Interviewer: The target is the nucleoid-associated protein SPHINGO8AM_210066 from Pseudomonadota.

Target sequence: MKDLNDILAMAQNVQNELQKAQDSLDTIEVEGVAGGGLVKVKASAKGRIISVALDDSLIVPSEKQMLEDLIAAALNDARAKADAASSTEMSKMTSGLPLPPGFKLPF

Starting binder: SLDLNVRLLEAATKFVSTIVQKMPELLENAPSEDDVTVDDLIEIVRDEYDEVVDSLSPDEAEVAKSPAEFLIILFRDADNS

Here is the predicted structure of the unmutated complex.
């Protein structure tokens, strides 16, 4: 039987790996783009929107529909890239865990 | 998917952190460390999971199930080694 303090340390290690993954998801940035770069959206791997950059040519009333469409497209592109980045971080976190034989996490 | 990764990580982090917070209390309240068993630790995990189920939607409870099962298996494997 292992010492119970060793079991506590194992649980603390799991906590640390999960926290590292959480911090990484918030600090890793992706950039979604649309219109050949006319709209750029920065987001974290957690999906938090950090900034939106619009080309000046879109900031007129006559371009409202195009601006709206490009913002939506850039947001969806940023989301797809954030999804890929978060999956990579989940794989890194999983490799750092002492998984029992045969156990599979849902990632 | 992004939503699943974020939700699962958040649920797992919260769940494991709660267990880690409760384990020292069990050890402090026992007459000695030798009076605490792995089954006592597993009960903390089960009790906490039951509280999560009571406070969350069915979808959120299902996401939290994996970290609870992981810790129970981890604790049992440590006891058997």
């Amino acid at each position: 039987m292992k010492d119970l303090n060793d079991i506590l340390a194992m649980a603390q290690n799991v906590q640390n790996e999960l926290q590292k993954a959480q911090d990484s998801l918030d600090t890793i940035e992706v950039e979604g783009v649309a219109g050949g770069g006319l709209v750029k959206v920065k987001a974290s791997a957690k999906g938090r929107i950090i900034s939106v950059a619009l080309d000046d040519s879109l900031i007129v009333p006559s371009e409202k529909q195009m601006l709206e469409d490009l913002i939506a497209a850039a947001l969806n592109d940023a989301r797809a890239k954030a999804d890929a980045a978060s999956s990579t971080e989940m794989s890194k976190m999983t490799s750092g865990l002492p998984l029992p034989p045969g156990f599979k996490l849902p990632f | 998917s992004l939503d699943l990764n974020v939700r699962l990580l958040e649920a797992a982090t919260k769940f494991v952190s709660t267990i880690v917070q409760k384990m020292p209390e069990l050890l402090e309240n026992a007459p000695s460390e030798d009076d605490v068993t792995v089954d006592d630790l597993i009960e903390i995990v089960r009790d906490e999971y039951d509280e999560v189920v009571d406070s969350l939607s069915p979808d959120e409870a299902e996401v939290a199930k994996s970290p609870a099962e992981f810790l129970i298996i981890l604790f049992r494997d440590a006891d058997n080694s």

All structures and binding effects here are computed rather than measured.

The first trial is N5R. In binder helix 1, N5 hydrogen-bonds to target S86 and S87 and touches M90. Worth it?

Designer: Probably, yes. A gain in binding is predicted, and N5R carries forward. Arginine keeps the S86 hydrogen bond, touches target S87, M90 and F107, and forms a salt bridge with D83. Its reach or its charge may help.

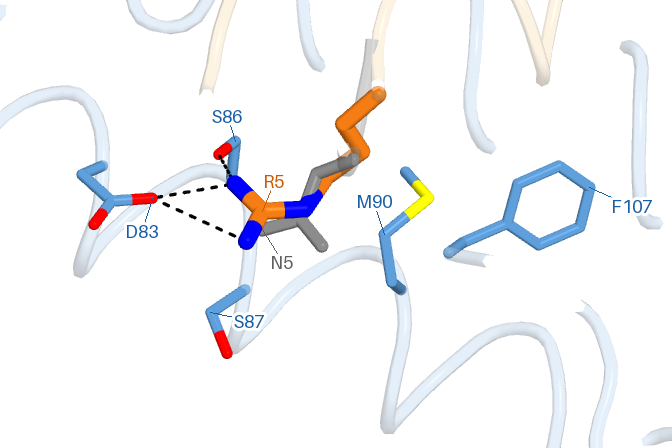
N5R with target D83, S86, S87, M90 and F107, showing the old side chain in gray, the new in orange and target residues in blue. The close-ups each come from a single predicted structure, whose polar contacts are dashed; the description keeps to bonds found in a majority of the models.

Interviewer: F75, in binder helix 3, rests against target I7 and A11. Would F75Q keep, gain or lose binding?

Designer: It is expected to lose a great deal, and no reliable bound arrangement emerges. Polar glutamine probably cannot replace an aromatic ring on this hydrophobic patch.

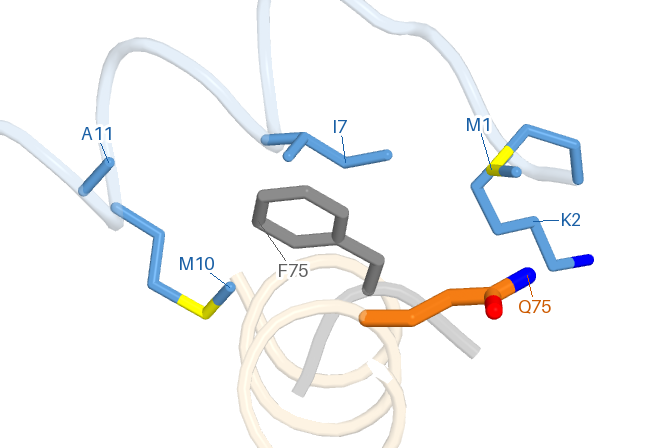
F75Q with target M1, K2, I7, M10 and A11.

Interviewer: Assume R5M replaces the arginine that pairs with target D83. Is binding predicted to drop?

Designer: No, it's predicted to stay about level, and R5 remains. Methionine touches only target M90, and binder D3 also loses its salt bridge to target R79. This suggests that a long side chain matters more here than charge.

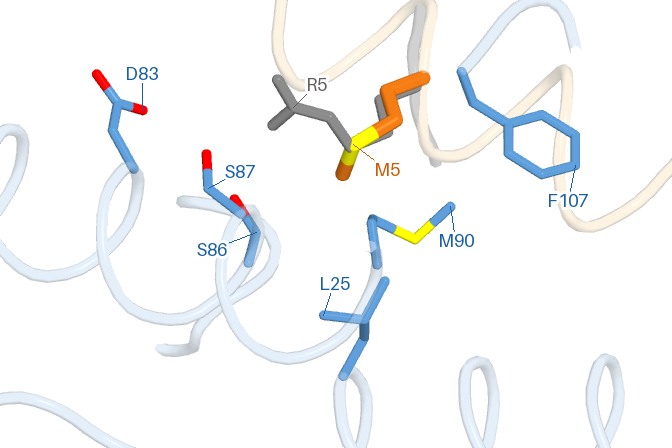
R5M with target D83, S86, S87 and M90.

Interviewer: Binder loop residue D79 touches target M1. Is D79I worth making?

Designer: Probably not; binding is predicted to fall sharply. Isoleucine only grazes target M1 and I7. Binder F70 trades target V14 for L105, while binder L41 and E69 lose target I7 and F103, respectively. The substitution may shift how the chains sit together.

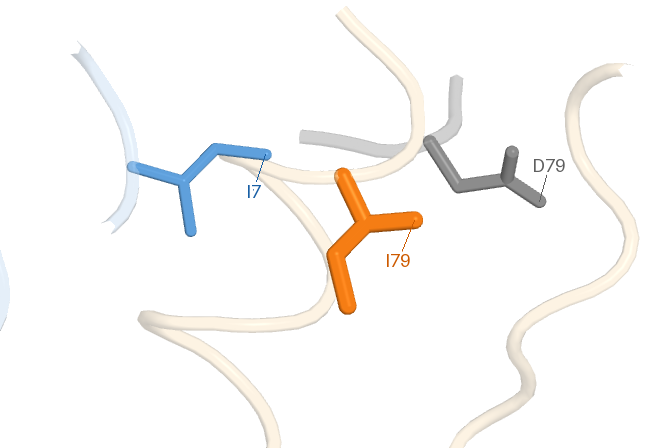
D79I with target I7, the old binder overlaid on the new pose.

Interviewer: E10, in binder helix 1, just brushes target Q22. Does E10D keep, gain or lose binding?

Designer: It is expected to keep it, and E10 stays. The shorter acid also skims Q22, so this position probably contributes little.

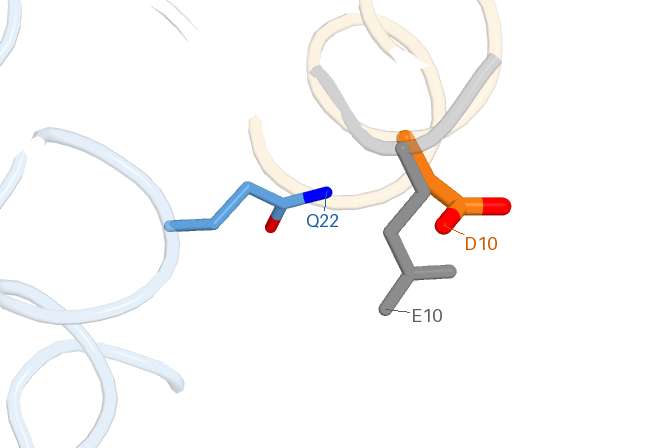
E10D with target Q22.

Interviewer: Suppose D79Y puts a ring at the loop position touching target M1. Does predicted binding drop?

Designer: Yes, it's predicted to drop. Tyrosine still touches M1, so the contacts don't explain the loss. Since isoleucine also fares poorly, a small, charged residue may suit this loop.

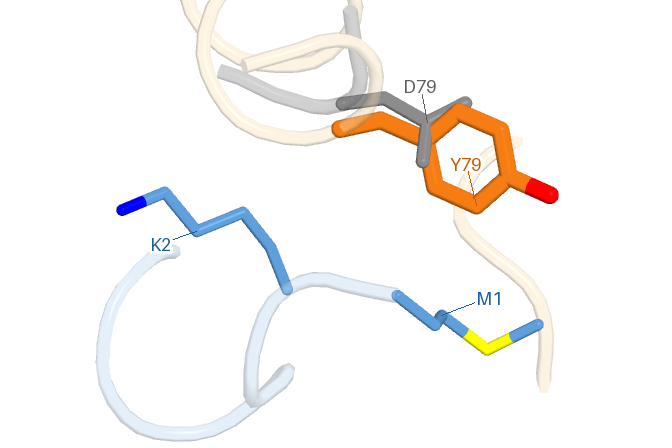
D79Y with target M1 and K2.

Interviewer: Binder R5 bonds with target D83 and S86, while F70, in binder helix 3, nestles among target V14, L97 through P100, and F103. Is R5H/F70I worthwhile?

Designer: Probably not; a large loss is predicted, with no dependable pose. Histidine has less reach and isoleucine lacks the broad ring, but their effects cannot be separated.

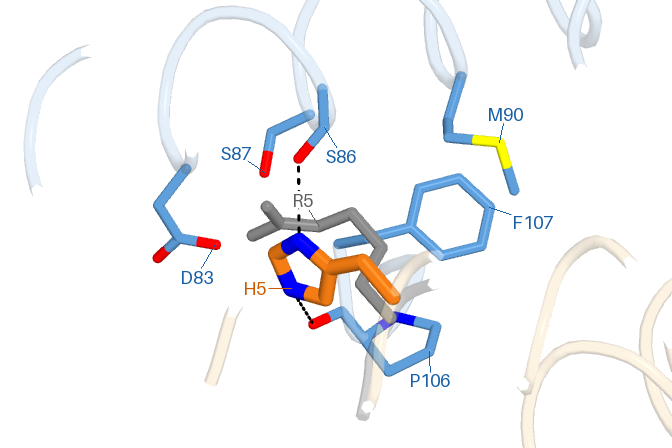
R5H with target D83, S86, S87 and M90.

Interviewer: V20, in binder helix 1, meets target A11, Q12 and Q15. Binder D77, in helix 3, has no steady partner on the target. Would V20T/D77W keep, gain or lose binding?

Designer: It is expected to lose heavily, and the binder's placement becomes uncertain. A hydroxyl in the interface, the bulky tryptophan, or both could be responsible.

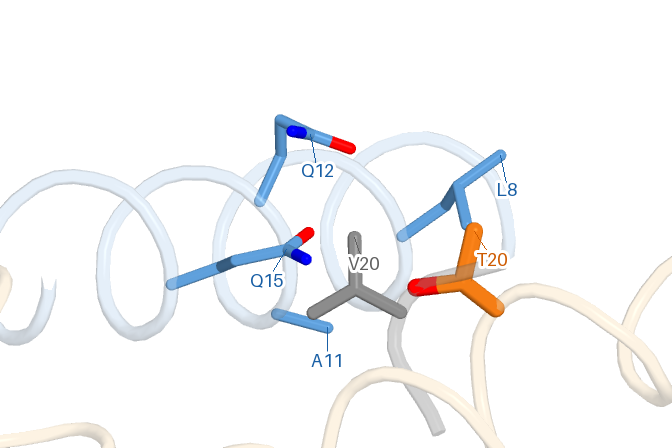
V20T with target L8, A11, Q12 and Q15.

Interviewer: Assume V20S alone, against those same target residues. Is a drop predicted?

Designer: Yes, a steep one, again without a convincing modelled complex. Serine is smaller and polar, which suggests this spot needs valine's nonpolar bulk against the target helix.

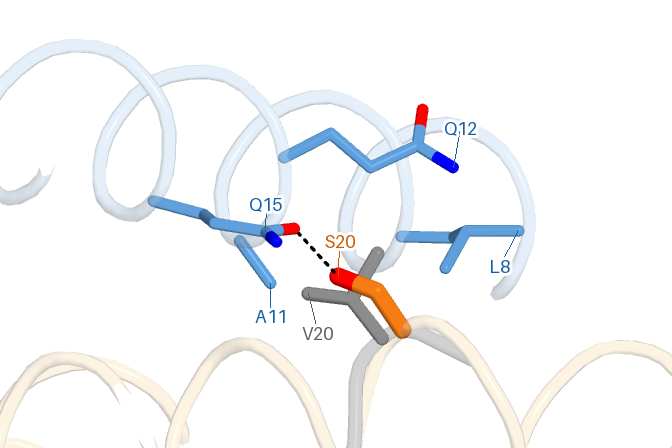
V20S with target L8, A11, Q12 and Q15.

Interviewer: Binder L27, in helix 1, touches target L4, and binder A78, in helix 3, touches target K2, I7 and M10. Is L27K/A78T worth it?

Designer: Probably not; predicted binding falls a long way. Lysine keeps L4 and hydrogen-bonds to target N5, but threonine retains only K2. Other contacts rearrange, with binder P24 losing target L8. Lost hydrophobic packing may outweigh the new bond, though neither substitution can be singled out.

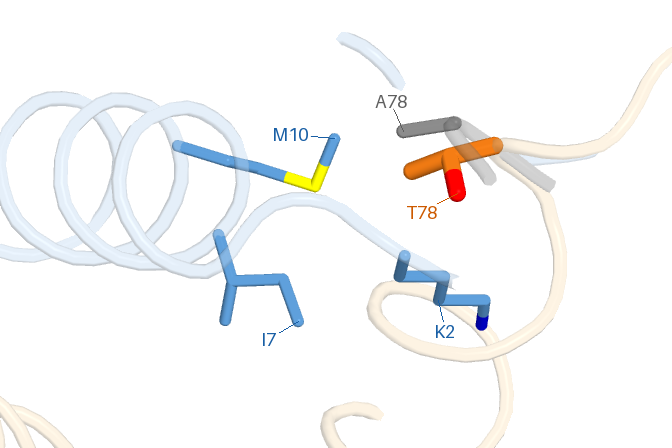
A78T with target K2, I7 and M10.

Interviewer: D77P changes the binder helix 3 residue that lacks a steady target contact. Is binding kept, gained or lost?

Designer: A severe loss is expected, with no trustworthy pose. Proline lacks the backbone hydrogen-bond donor a helix needs, so it may displace the neighbouring binder residues that do touch the target.

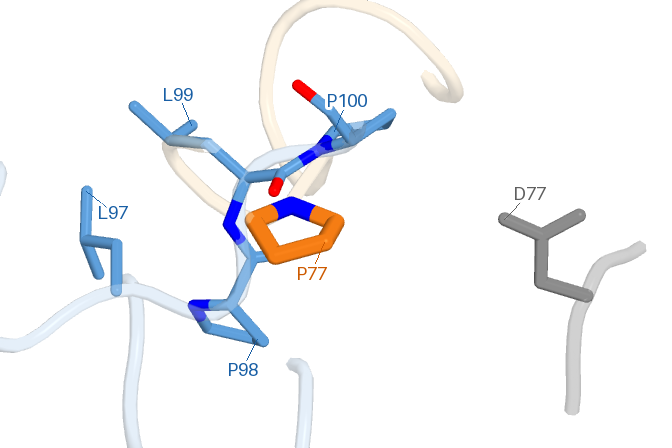
D77P overlaid on the earlier design's pose, with target L97, P98, L99 and P100.

Interviewer: V6, in binder helix 1, leans on target K46. If V6I goes in, is binding predicted to drop?

Designer: No, it's predicted to hold level, and V6 stays. Isoleucine meets the same lysine, and its extra carbon apparently adds little.

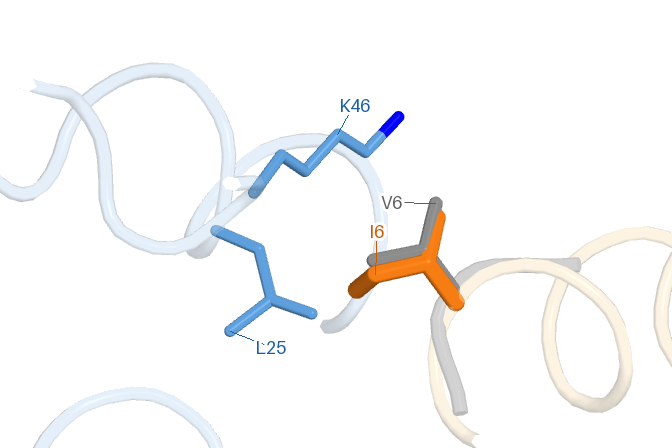
V6I with target L25 and K46.

Interviewer: Binder loop residue V36 touches target L4. Is V36I worth making?

Designer: Not for binding; no real change is expected, so V36 remains. Isoleucine also touches L4, and either branched side chain seems sufficient.

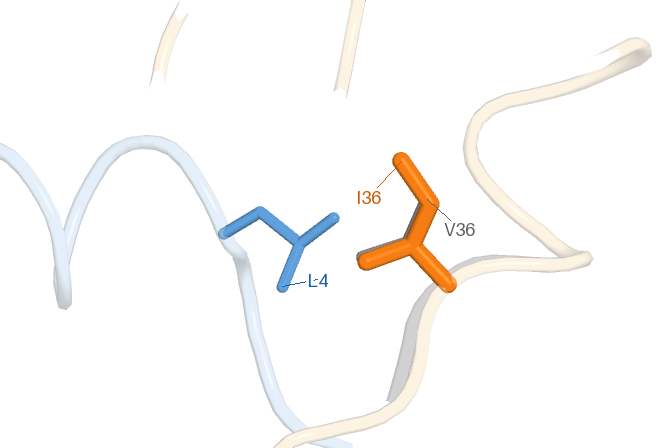
V36I with target L4.

Interviewer: P24, in binder helix 1, lies against target L8. Would P24A keep, gain or lose binding?

Designer: It is expected to gain, and joins N5R in the best design so far. Alanine keeps L8, while binder M23 gains target A11 and binder L27 gains L8. Binder S66 loses target P106. Removing proline may let the helix settle more closely against the target.

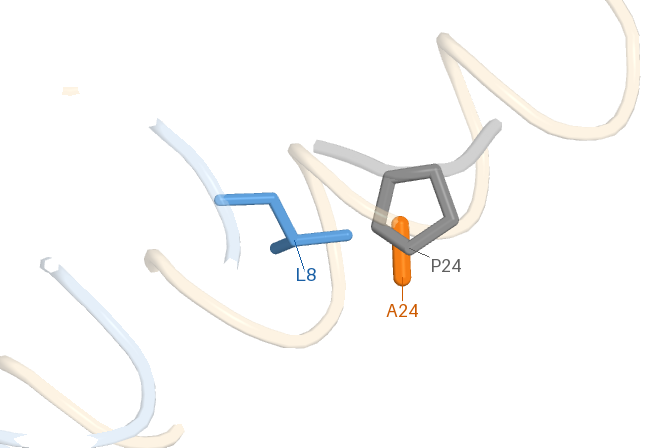
P24A with target L8.

Interviewer: Binder L9, in helix 1, contacts target A21, Q22, M90 and F107. Binder P67, in helix 3, grazes target L105. Assuming L9I/P67T, is a drop predicted?

Designer: No, binding is predicted to rise, and both carry forward. Isoleucine swaps A21 for target L18, while threonine still hardly reaches L105. Among nearby shifts, binder A12 gains L18, and binder R5 loses F107 but hydrogen-bonds to the backbone of target D83. A better fit at position 9, a more regular helix 3, or both could explain it.

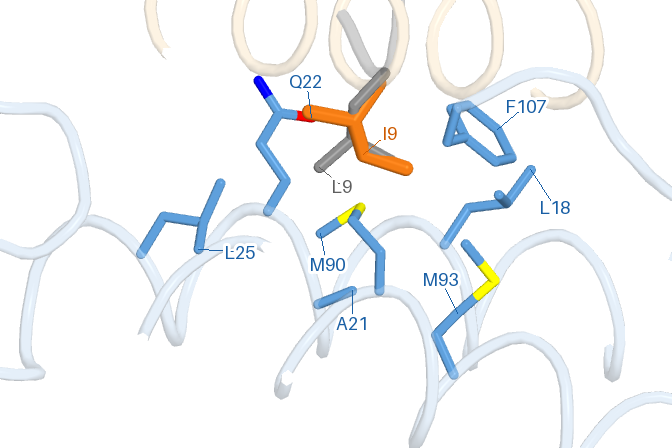
L9I with target L18, A21, Q22, M90 and F107.

Interviewer: Binder A24 touches target L8, and V38, in binder helix 2, touches target I7. Is A24G/V38F worthwhile?

Designer: Not for binding; it is expected to roughly match the best design so far, and neither is kept. Glycine scarcely reaches L8, phenylalanine keeps I7, and binder A78 loses I7. The two effects may be small or may cancel.

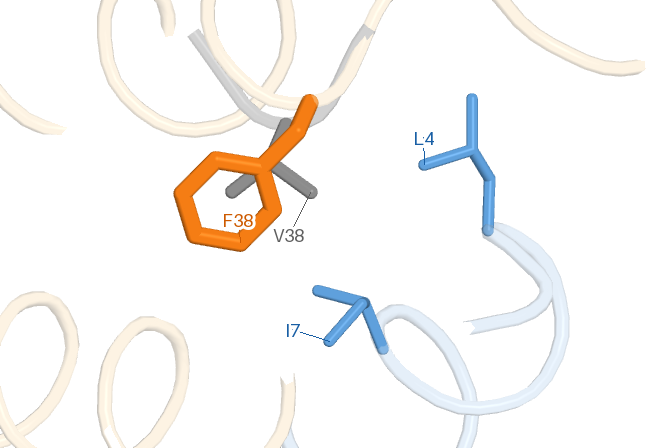
V38F with target L4 and I7.

Interviewer: L41, in binder helix 2, sits against target L4 and I7. Does L41F keep, gain or lose binding?

Designer: It is expected to keep it, and L41 stays. The ring touches both residues while binder V38 loses I7, so the added bulk may merely redistribute the packing.

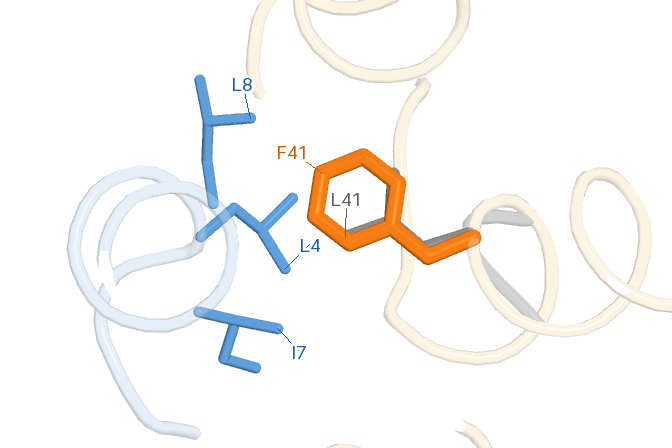
L41F with target L4, I7 and L8.

Interviewer: Which design ranks highest overall?

Designer: N5R/L9I/P24A/P67T, which is predicted to bind far better than the start.

Its sequence: SLDLRVRLIEAATKFVSTIVQKMAELLENAPSEDDVTVDDLIEIVRDEYDEVVDSLSPDEAEVAKSTAEFLIILFRDADNS

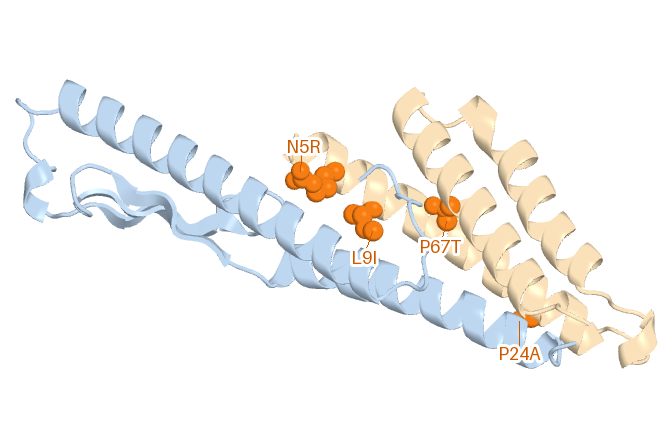
The whole final complex, with the target pale blue, the binder pale orange and side chains that differ from the start as orange spheres.

Interviewer: What does this target want from a binder?

Designer: The predictions favor a largely hydrophobic face. Along binder helix 1, I9, A12, V16, V20, M23, A24 and L27 cover the target helix from L4 to Q22, while binder T13 and S17 hydrogen-bond to target Q22 and Q15. Binder position 5 appears to suit a long side chain near target M90, either arginine or methionine.

In binder helix 3, they favor aromatic F75 against target I7 and A11. Keeping the binder's aromatic F70 and small A78 also looks prudent, though that evidence comes from paired substitutions. Extra bulk at binder positions 6, 36 and 41 brings no predicted benefit.

Within the binder, the predictions argue against polar replacements for V20 or F75, large hydrophobic replacements for D79, and proline at helical positions 24 and 77, even though position 77 makes no steady contact with the target.